Client: My target is a MarR-type helix-turn-helix domain protein from Actinomycetes. What is the site like?

Consultant: It is mostly helical, mixing hydrophobic side chains with charged ones, especially arginines.

Client: The target sequence is: MSTTDFPEGLADVLAGVQRLVRRRLRRGMTGPRLRGAQVELLRLVSANPGIGVSAAARELYLAGNSVSTLVNQLTKAGLLRRETAPDDRRSALLLPTAEAEARLRAWQERRAELVRAHVERLGEDDMAALAAALPALRRLAESLREEAEGGEAVRGARGKAEGARGAVEDPRERPEEASGLLGRTAR

The starting minibinder, 64 residues long, is: ESSLLDADFLIFFLLQNDEDDEDDALRSYLRADDLDDSDESVETARLYSDVSFVISIIAEYQSR

Here is the predicted structure of the unmutated complex.
Amino acid sequence: MSTTDFPEGLADVLAGVQRLVRRRLRRGMTGPRLRGAQVELLRLVSANPGIGVSAAARELYLAGNSVSTLVNQLTKAGLLRRETAPDDRRSALLLPTAEAEARLRAWQERRAELVRAHVERLGEDDMAALAAALPALRRLAESLREEAEGGEAVRGARGKAEGARGAVEDPRERPEEASGLLGRTAR
Amino acid sequence: ESSLLDADFLIFFLLQNDEDDEDDALRSYLRADDLDDSDESVETARLYSDVSFVISIIAEYQSR
Repeated sequence: MSTTDFPEGLADVLAGVQRLVRRRLRRGMTGPRLRGAQVELLRLVSANPGIGVSAAARELYLAGNSVSTLVNQLTKAGLLRRETAPDDRRSALLLPTAEAEARLRAWQERRAELVRAHVERLGEDDMAALAAALPALRRLAESLREEAEGGEAVRGARGKAEGARGAVEDPRERPEEASGLLGRTAR
Repeated sequence: ESSLLDADFLIFFLLQNDEDDEDDALRSYLRADDLDDSDESVETARLYSDVSFVISIIAEYQSR
């Protein structure tokens, strides 16, 4: 197999495995779906625990009352919480909740059980091949992460100059739901 | 505390959306600063999510 064919074949297999397991896990999930703006706010708060509502509104290019609405929705869903700032009681600090973390852990446990049940059927030779590939897969993931973070820094500077224009297609076009931060391709 | 590209949070957030909404969730995850190159950034985040997921499969087996 040529090297050119292998990268496309690898990407196809990775996407296929992810899609099949994700679809299986999704059937077992309960609770409300999150909208894009809610996901953006939750992501911003998770990356910046203690961010204030005004700062979050600036990062998301949203009006403060739009962010307040999203915070209320995520608080009712048990995924965010507010704390009063120690130095300014008029300021609310936003934090992810223990329930949000517990939901992530529960999902991870369900994923592990589903995967283990099927991986144990593969046999020793297949598992040895996958184990041998793991270091290369980790380097691939790191390369992809570095590209996103490098692009974030460069695009962060350029994107702010173009933010009003370039973010029109962003969640900012959905102010009632608050737009995506988020600048976190950008992480 | 997790980062924006923490694989576990990214995969968790993608599962909160419908499969049909996956690209919108990725765009929301990547947003504002990536608009001019949004399709490329979405593809990068998707491949990172796929690779991270398969890594978690293999790592779970090795941890046993």

Consultant: However plausible they look, all the structures and binding effects here are predictions, not measurements.

Client: Take D34G, in a binder loop. The start has no reliable pose, so Asp34 has no contacts to go by. Is this a worse binder after D34G than the start is?

Consultant: No, it is predicted to bind better, and it becomes the baseline, the best design so far, on which the next mutant is built. Gly34 makes no lasting target contact, so contacts don't explain the gain. Glycine may let the loop turn more easily.

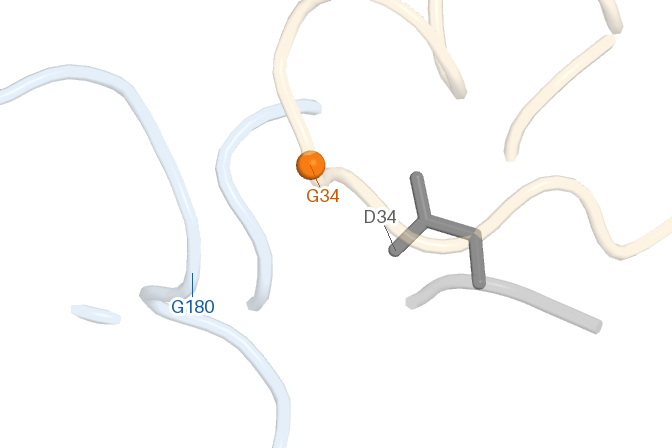
D34G near target Gly180, with the old binder overlaid on the new pose; close-ups show old side chains gray, new ones orange and target residues blue. Each close-up shows one of several predicted models, with close polar atoms joined by dashes; the text goes by what most predictions agree on, which may be fewer bonds.

Client: Binder Phe13, in helix 1, rests on target Val39, and binder Tyr61, in helix 3, on target Val119, Glu120 and Met127. Would the F13L, Y61I mutant bind less well than the baseline?

Consultant: No, about as well in the predictions, so neither is kept. Leu13 still meets Val39, while Ile61 retains only Val119. Smaller hydrophobic side chains seem adequate here.

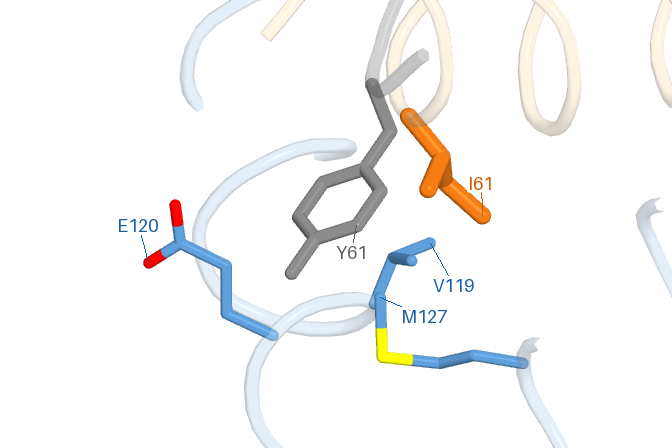
Y61I beside target Val119, Glu120 and Met127.

Client: Gln16, in binder helix 1, just grazes target Met29, Arg33 and Leu34. Is binding gained or reduced with Q16P?

Consultant: Predicted binding is reduced, so Gln16 stays. The mutant cannot be placed on the target with confidence. Proline lacks a backbone NH and restricts the chain, so it may distort the end of this helix.

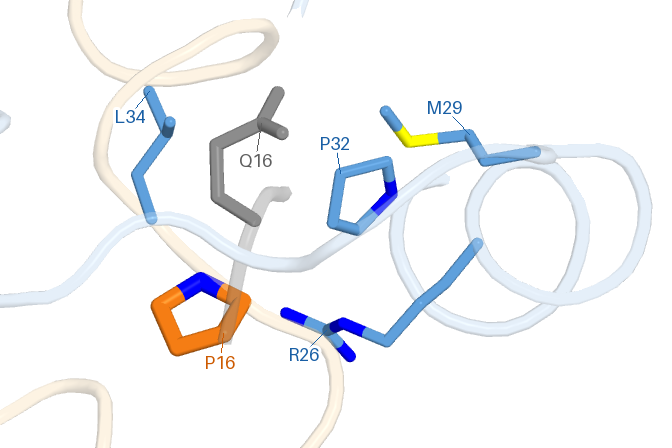
Q16P overlaid on the earlier pose, with target Arg26, Met29, Pro32 and Leu34.

Client: In binder helix 1, Phe13 contacts target Val39, and Leu15 target Arg22, Met29 and Trp107. Is F13E with L15N a gain-of-affinity pair?

Consultant: No, computed affinity is essentially unchanged, and the baseline stands. Glu13 keeps Val39 and Asn15 keeps Arg22 and Trp107, though binder Asp8 loses Trp107. Apparently neither position has to be hydrophobic, although opposing effects could cancel.

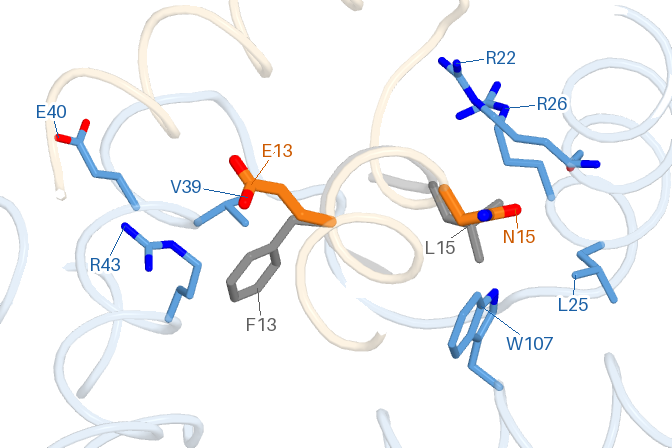
L15N and F13E among target Arg22, Arg26, Val39, Glu40 and Trp107.

Client: Thr44, in binder helix 3, lies against target Leu144, Glu147 and Ala148. Is the binder worse after T44Y?

Consultant: No, it is expected to bind about the same, so threonine remains. Tyrosine touches the same residues, suggesting that there is room for a ring but little to gain from it.

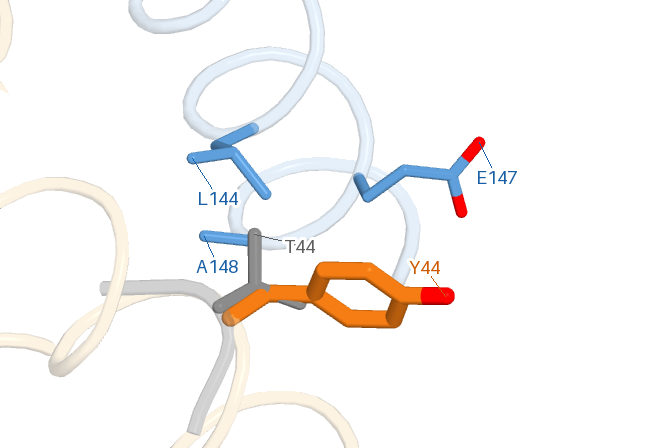
T44Y against target Leu144, Glu147 and Ala148.

Client: Further along that helix, Ala59 scarcely reaches target Leu134 and Arg138. Would the A59E mutant bind less well than the baseline?

Consultant: No, it is predicted to bind better, and A59E is carried forward. Glu59 lies against Leu134 and forms a salt bridge with Arg138, while binder Leu15 picks up target Arg26. Glutamate probably suits this spot because its methylenes can cover the leucine while its carboxylate reaches the arginine.

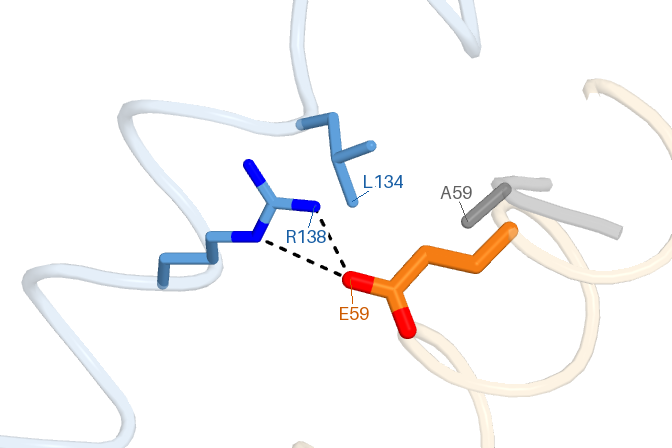
A59E with target Leu134 and Arg138.

Client: Binder loop residue Leu5 brushes target Arg43, and binder Gln16 lightly touches target Met29, Arg33, Leu34 and Val39. Is binding gained or reduced with L5H plus Q16R?

Consultant: Reduced, as modelled, so both are dropped. His5 has no stable contact. Arg16 meets target Met29 and hydrogen-bonds to the Pro32 backbone, but sits near target Arg103. The pose shifts: binder Leu15 gains a backbone hydrogen bond to target Arg26, while binder Leu4 and Glu22 lose target Glu149 and Arg26, respectively. Repulsion between the arginines may contribute, but neither mutation can be blamed alone.

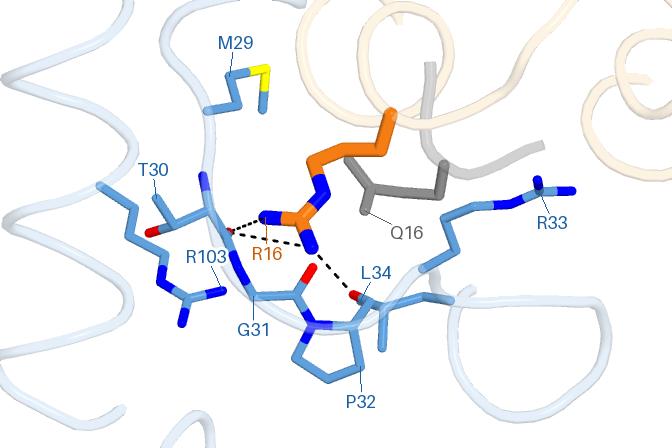
Q16R near target Met29, Pro32, Leu34 and Arg103.

Client: Binder Leu4, also in the loop, leans on target Glu149 and makes a backbone hydrogen bond to it. Is L4D a gain-of-affinity substitution?

Consultant: No, it reduces predicted affinity and is set aside. Asp4 only skims target Arg43 and Glu149. Binder Ser28 gains a hydrogen bond to target Glu40, but binder Glu22 loses its salt bridge to target Arg26. An acid beside Glu149 may push the loop away.

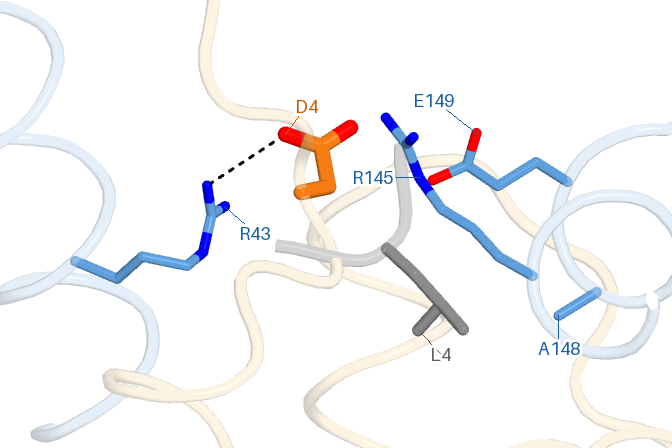
L4D with target Arg43, Arg145, Ala148 and Glu149.

Client: Binder Leu15 now sits against target Arg22, Leu25, Arg26 and Trp107. Is the binder worse after L15G?

Consultant: No, its modelled binding is about the same, and the baseline holds. Gly15 has only faint contact with Arg22, Arg26 and Trp107. Binder Leu5 and Leu14 gain target Glu149 and Arg22, respectively, but binder Asp8 loses a salt bridge to target Arg111, and binder Arg64 approaches target Arg116. Gains and losses may balance.

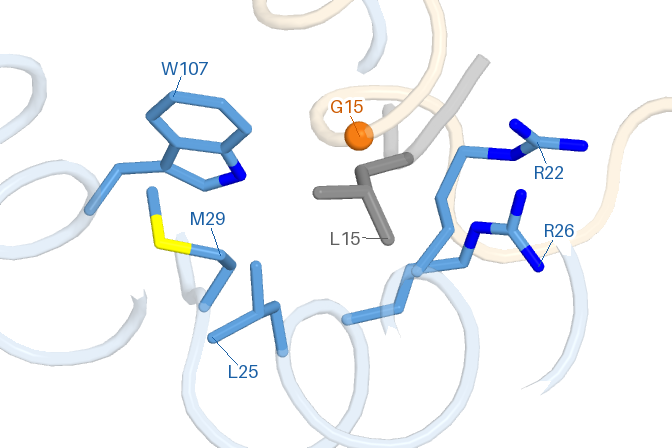
L15G facing target Arg22, Leu25, Arg26, Met29 and Trp107.

Client: The backbone of binder loop residue Asn17 hydrogen-bonds to target Arg26, and Asp33, in binder helix 2, forms a salt bridge with target Arg43. Would the N17V, D33R mutant bind less well?

Consultant: No, it is expected to bind better, and both join the baseline. Val17 keeps the hydrogen bond and adds contact with target Arg35. Binder Arg33 pairs with target Glu40, although Arg43 is close. Binder Gln16 gains a backbone-to-backbone hydrogen bond with target Leu34, and binder Asp50 a salt bridge with target Arg22, while binder Asp8 loses target Arg111. Extra packing and the new charge pairing may both help, but the credit cannot be divided.

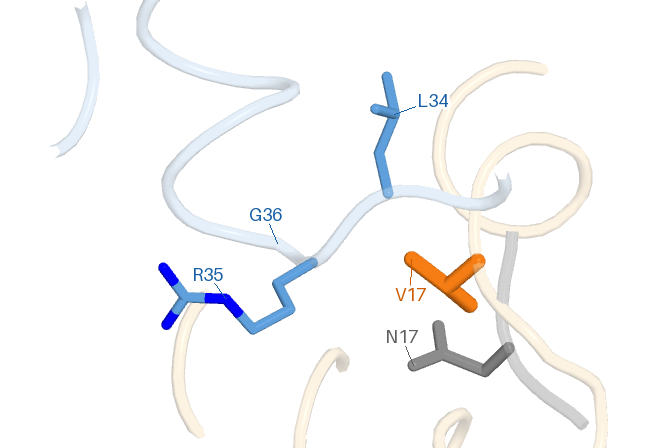
N17V beside target Leu34, Arg35 and Gly36.

Client: Phe9, in binder helix 1, covers target Val39, Glu40 and Arg43. Is binding gained or reduced with F9R?

Consultant: Neither; predicted binding is about level, so Phe9 stays. Arg9 forms a salt bridge with target Glu59 but lies near the like-charged Arg43. The pose moves, with binder Ile11 and Phe12 leaving target Trp107 and Phe12 meeting Arg43. This looks like an even exchange of contacts.

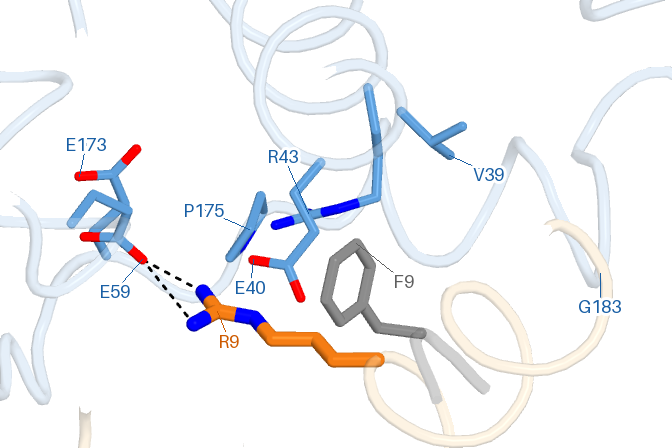
F9R among target Val39, Glu40, Arg43 and Glu59.

Client: Val51, in binder helix 3, nestles against target Leu137, Leu140 and Ala141. Is V51G a gain-of-affinity substitution?

Consultant: No, it greatly reduces predicted affinity and leaves no dependable pose, so Val51 is retained. Glycine probably leaves a gap against this hydrophobic patch, and its flexibility may also weaken the middle of the helix.

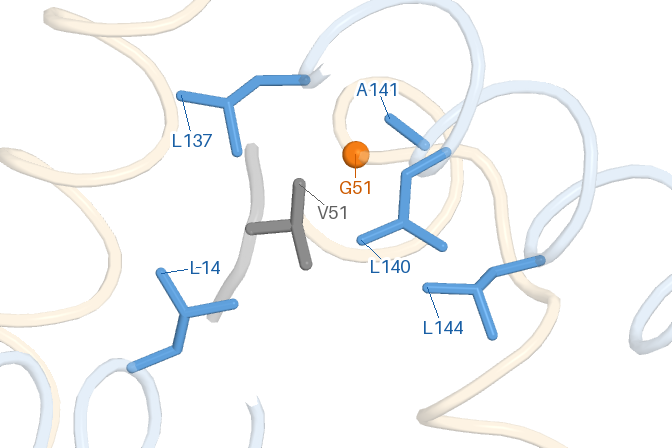
V51G overlaid on the earlier pose, with target Leu14, Leu137, Leu140, Ala141 and Leu144.

Client: In the current baseline, binder Leu15 touches target Arg22, Leu25 and Trp107. Is this binder worse after L15G?

Consultant: No, here it is predicted to bind better, and L15G is kept. Gly15 only brushes target Arg22, Arg26, Met29 and Trp107. Binder Ser49 and Asp50 gain hydrogen bonds to target Gln18, and binder Val51 reaches target Leu14, though Asp50 loses its Arg22 salt bridge. Removing bulk may let helix 3 settle differently. The same mutation is neutral without N17V and D33R, so its benefit appears to depend on the background.

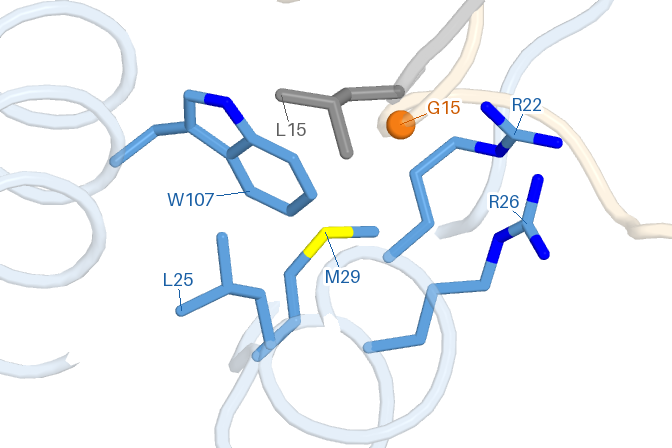
L15G with target Arg22, Leu25, Arg26, Met29 and Trp107.

Client: Binder Phe9 now contacts target Val39 and Arg43. Would the F9Y mutant bind less well than the baseline?

Consultant: No, about as well by prediction, and it is not adopted. Tyr9 keeps both contacts and hydrogen-bonds to target Glu40 and the Val39 backbone. Those bonds may merely replace ones made with water.

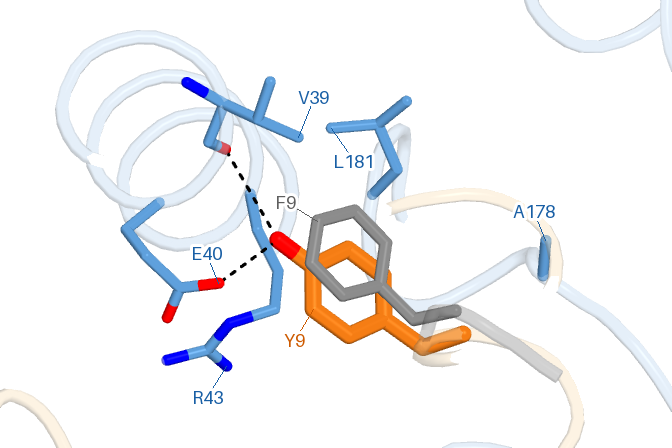
F9Y beside target Val39, Glu40 and Arg43.

Client: Arg31, in binder helix 2, has only marginal contact with target Tyr61. Is binding gained or reduced with R31W?

Consultant: Neither; computed binding hardly changes, so Arg31 remains. Trp31 rests on target Pro171, and binder Phe9 and Phe12 add contacts, but binder Gln16 loses its backbone bond to target Leu34 and binder Leu5 loses target Arg145. These changes plausibly offset one another.

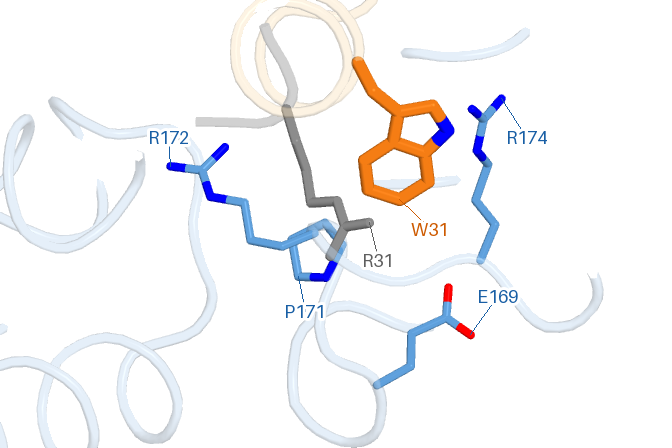
R31W near target Glu169, Pro171, Arg172 and Arg174.

Client: Ser3, in the binder's opening loop, lies against target Arg145. Is S3D a gain-of-affinity substitution?

Consultant: No, predicted affinity is much the same, and Ser3 stays. Asp3 forms a salt bridge with Arg145, but an ion pair near a chain end, probably mobile and solvated, may be worth little.

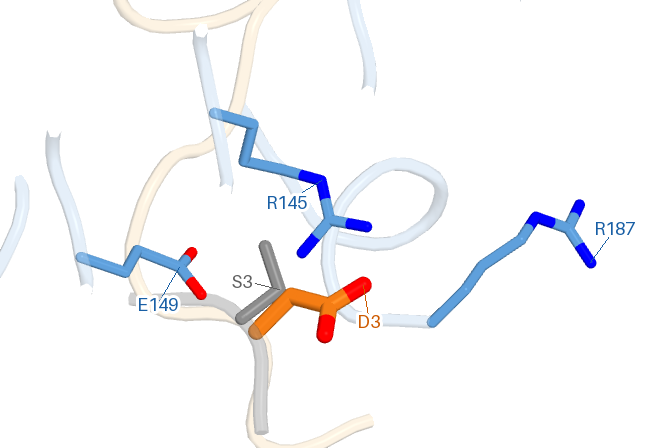
S3D with target Arg145, Glu149 and Arg187.

Client: Which design comes out best overall?

Consultant: The one carrying L15G, N17V, D33R, D34G and A59E. It has a confidently modelled interface and is predicted to bind far better than the start. Its sequence is: ESSLLDADFLIFFLGQVDEDDEDDALRSYLRARGLDDSDESVETARLYSDVSFVISIIEEYQSR

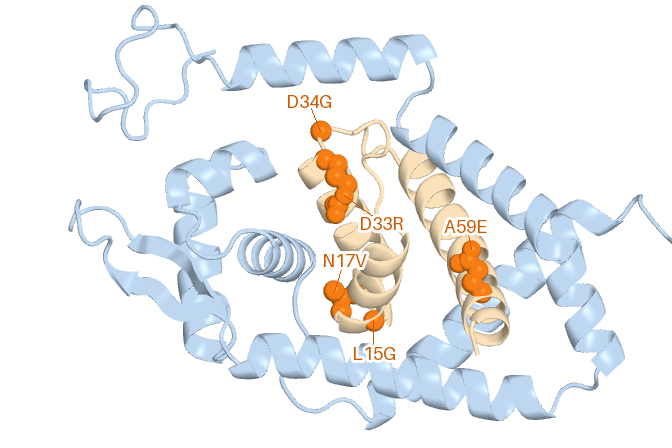
The final complex, with the target pale blue, the binder pale orange and side chains that differ from the start as orange spheres.

Client: What does this target want from a binder?

Consultant: The predictions favor a hydrophobic face on binder helix 3, with Val51 against target Leu14, Leu137, Leu140 and Ala141. Binder Leu47, Tyr48, Val54, Ile55 and Ile58 extend that face, though no mutant tests them. Polar partners line its edges: a glutamate at binder position 59 for target Arg138, and binder Ser49 and Asp50 for target Gln18.

Binder helix 1 adds Phe12 on target Trp107 and Gln16 bonded to target Leu34 and Arg103, while positions 9 and 13 appear tolerant. In the binder, the predictions also favor leucine at 4, glycine at 34, Val17 together with Arg33 and, alongside that pair, glycine at 15. They disfavor stripping the side chain from 51, proline at 16, aspartate at 4, and His5 combined with Arg16. An extra ring, hydrogen bond or salt bridge does not by itself ensure better predicted binding.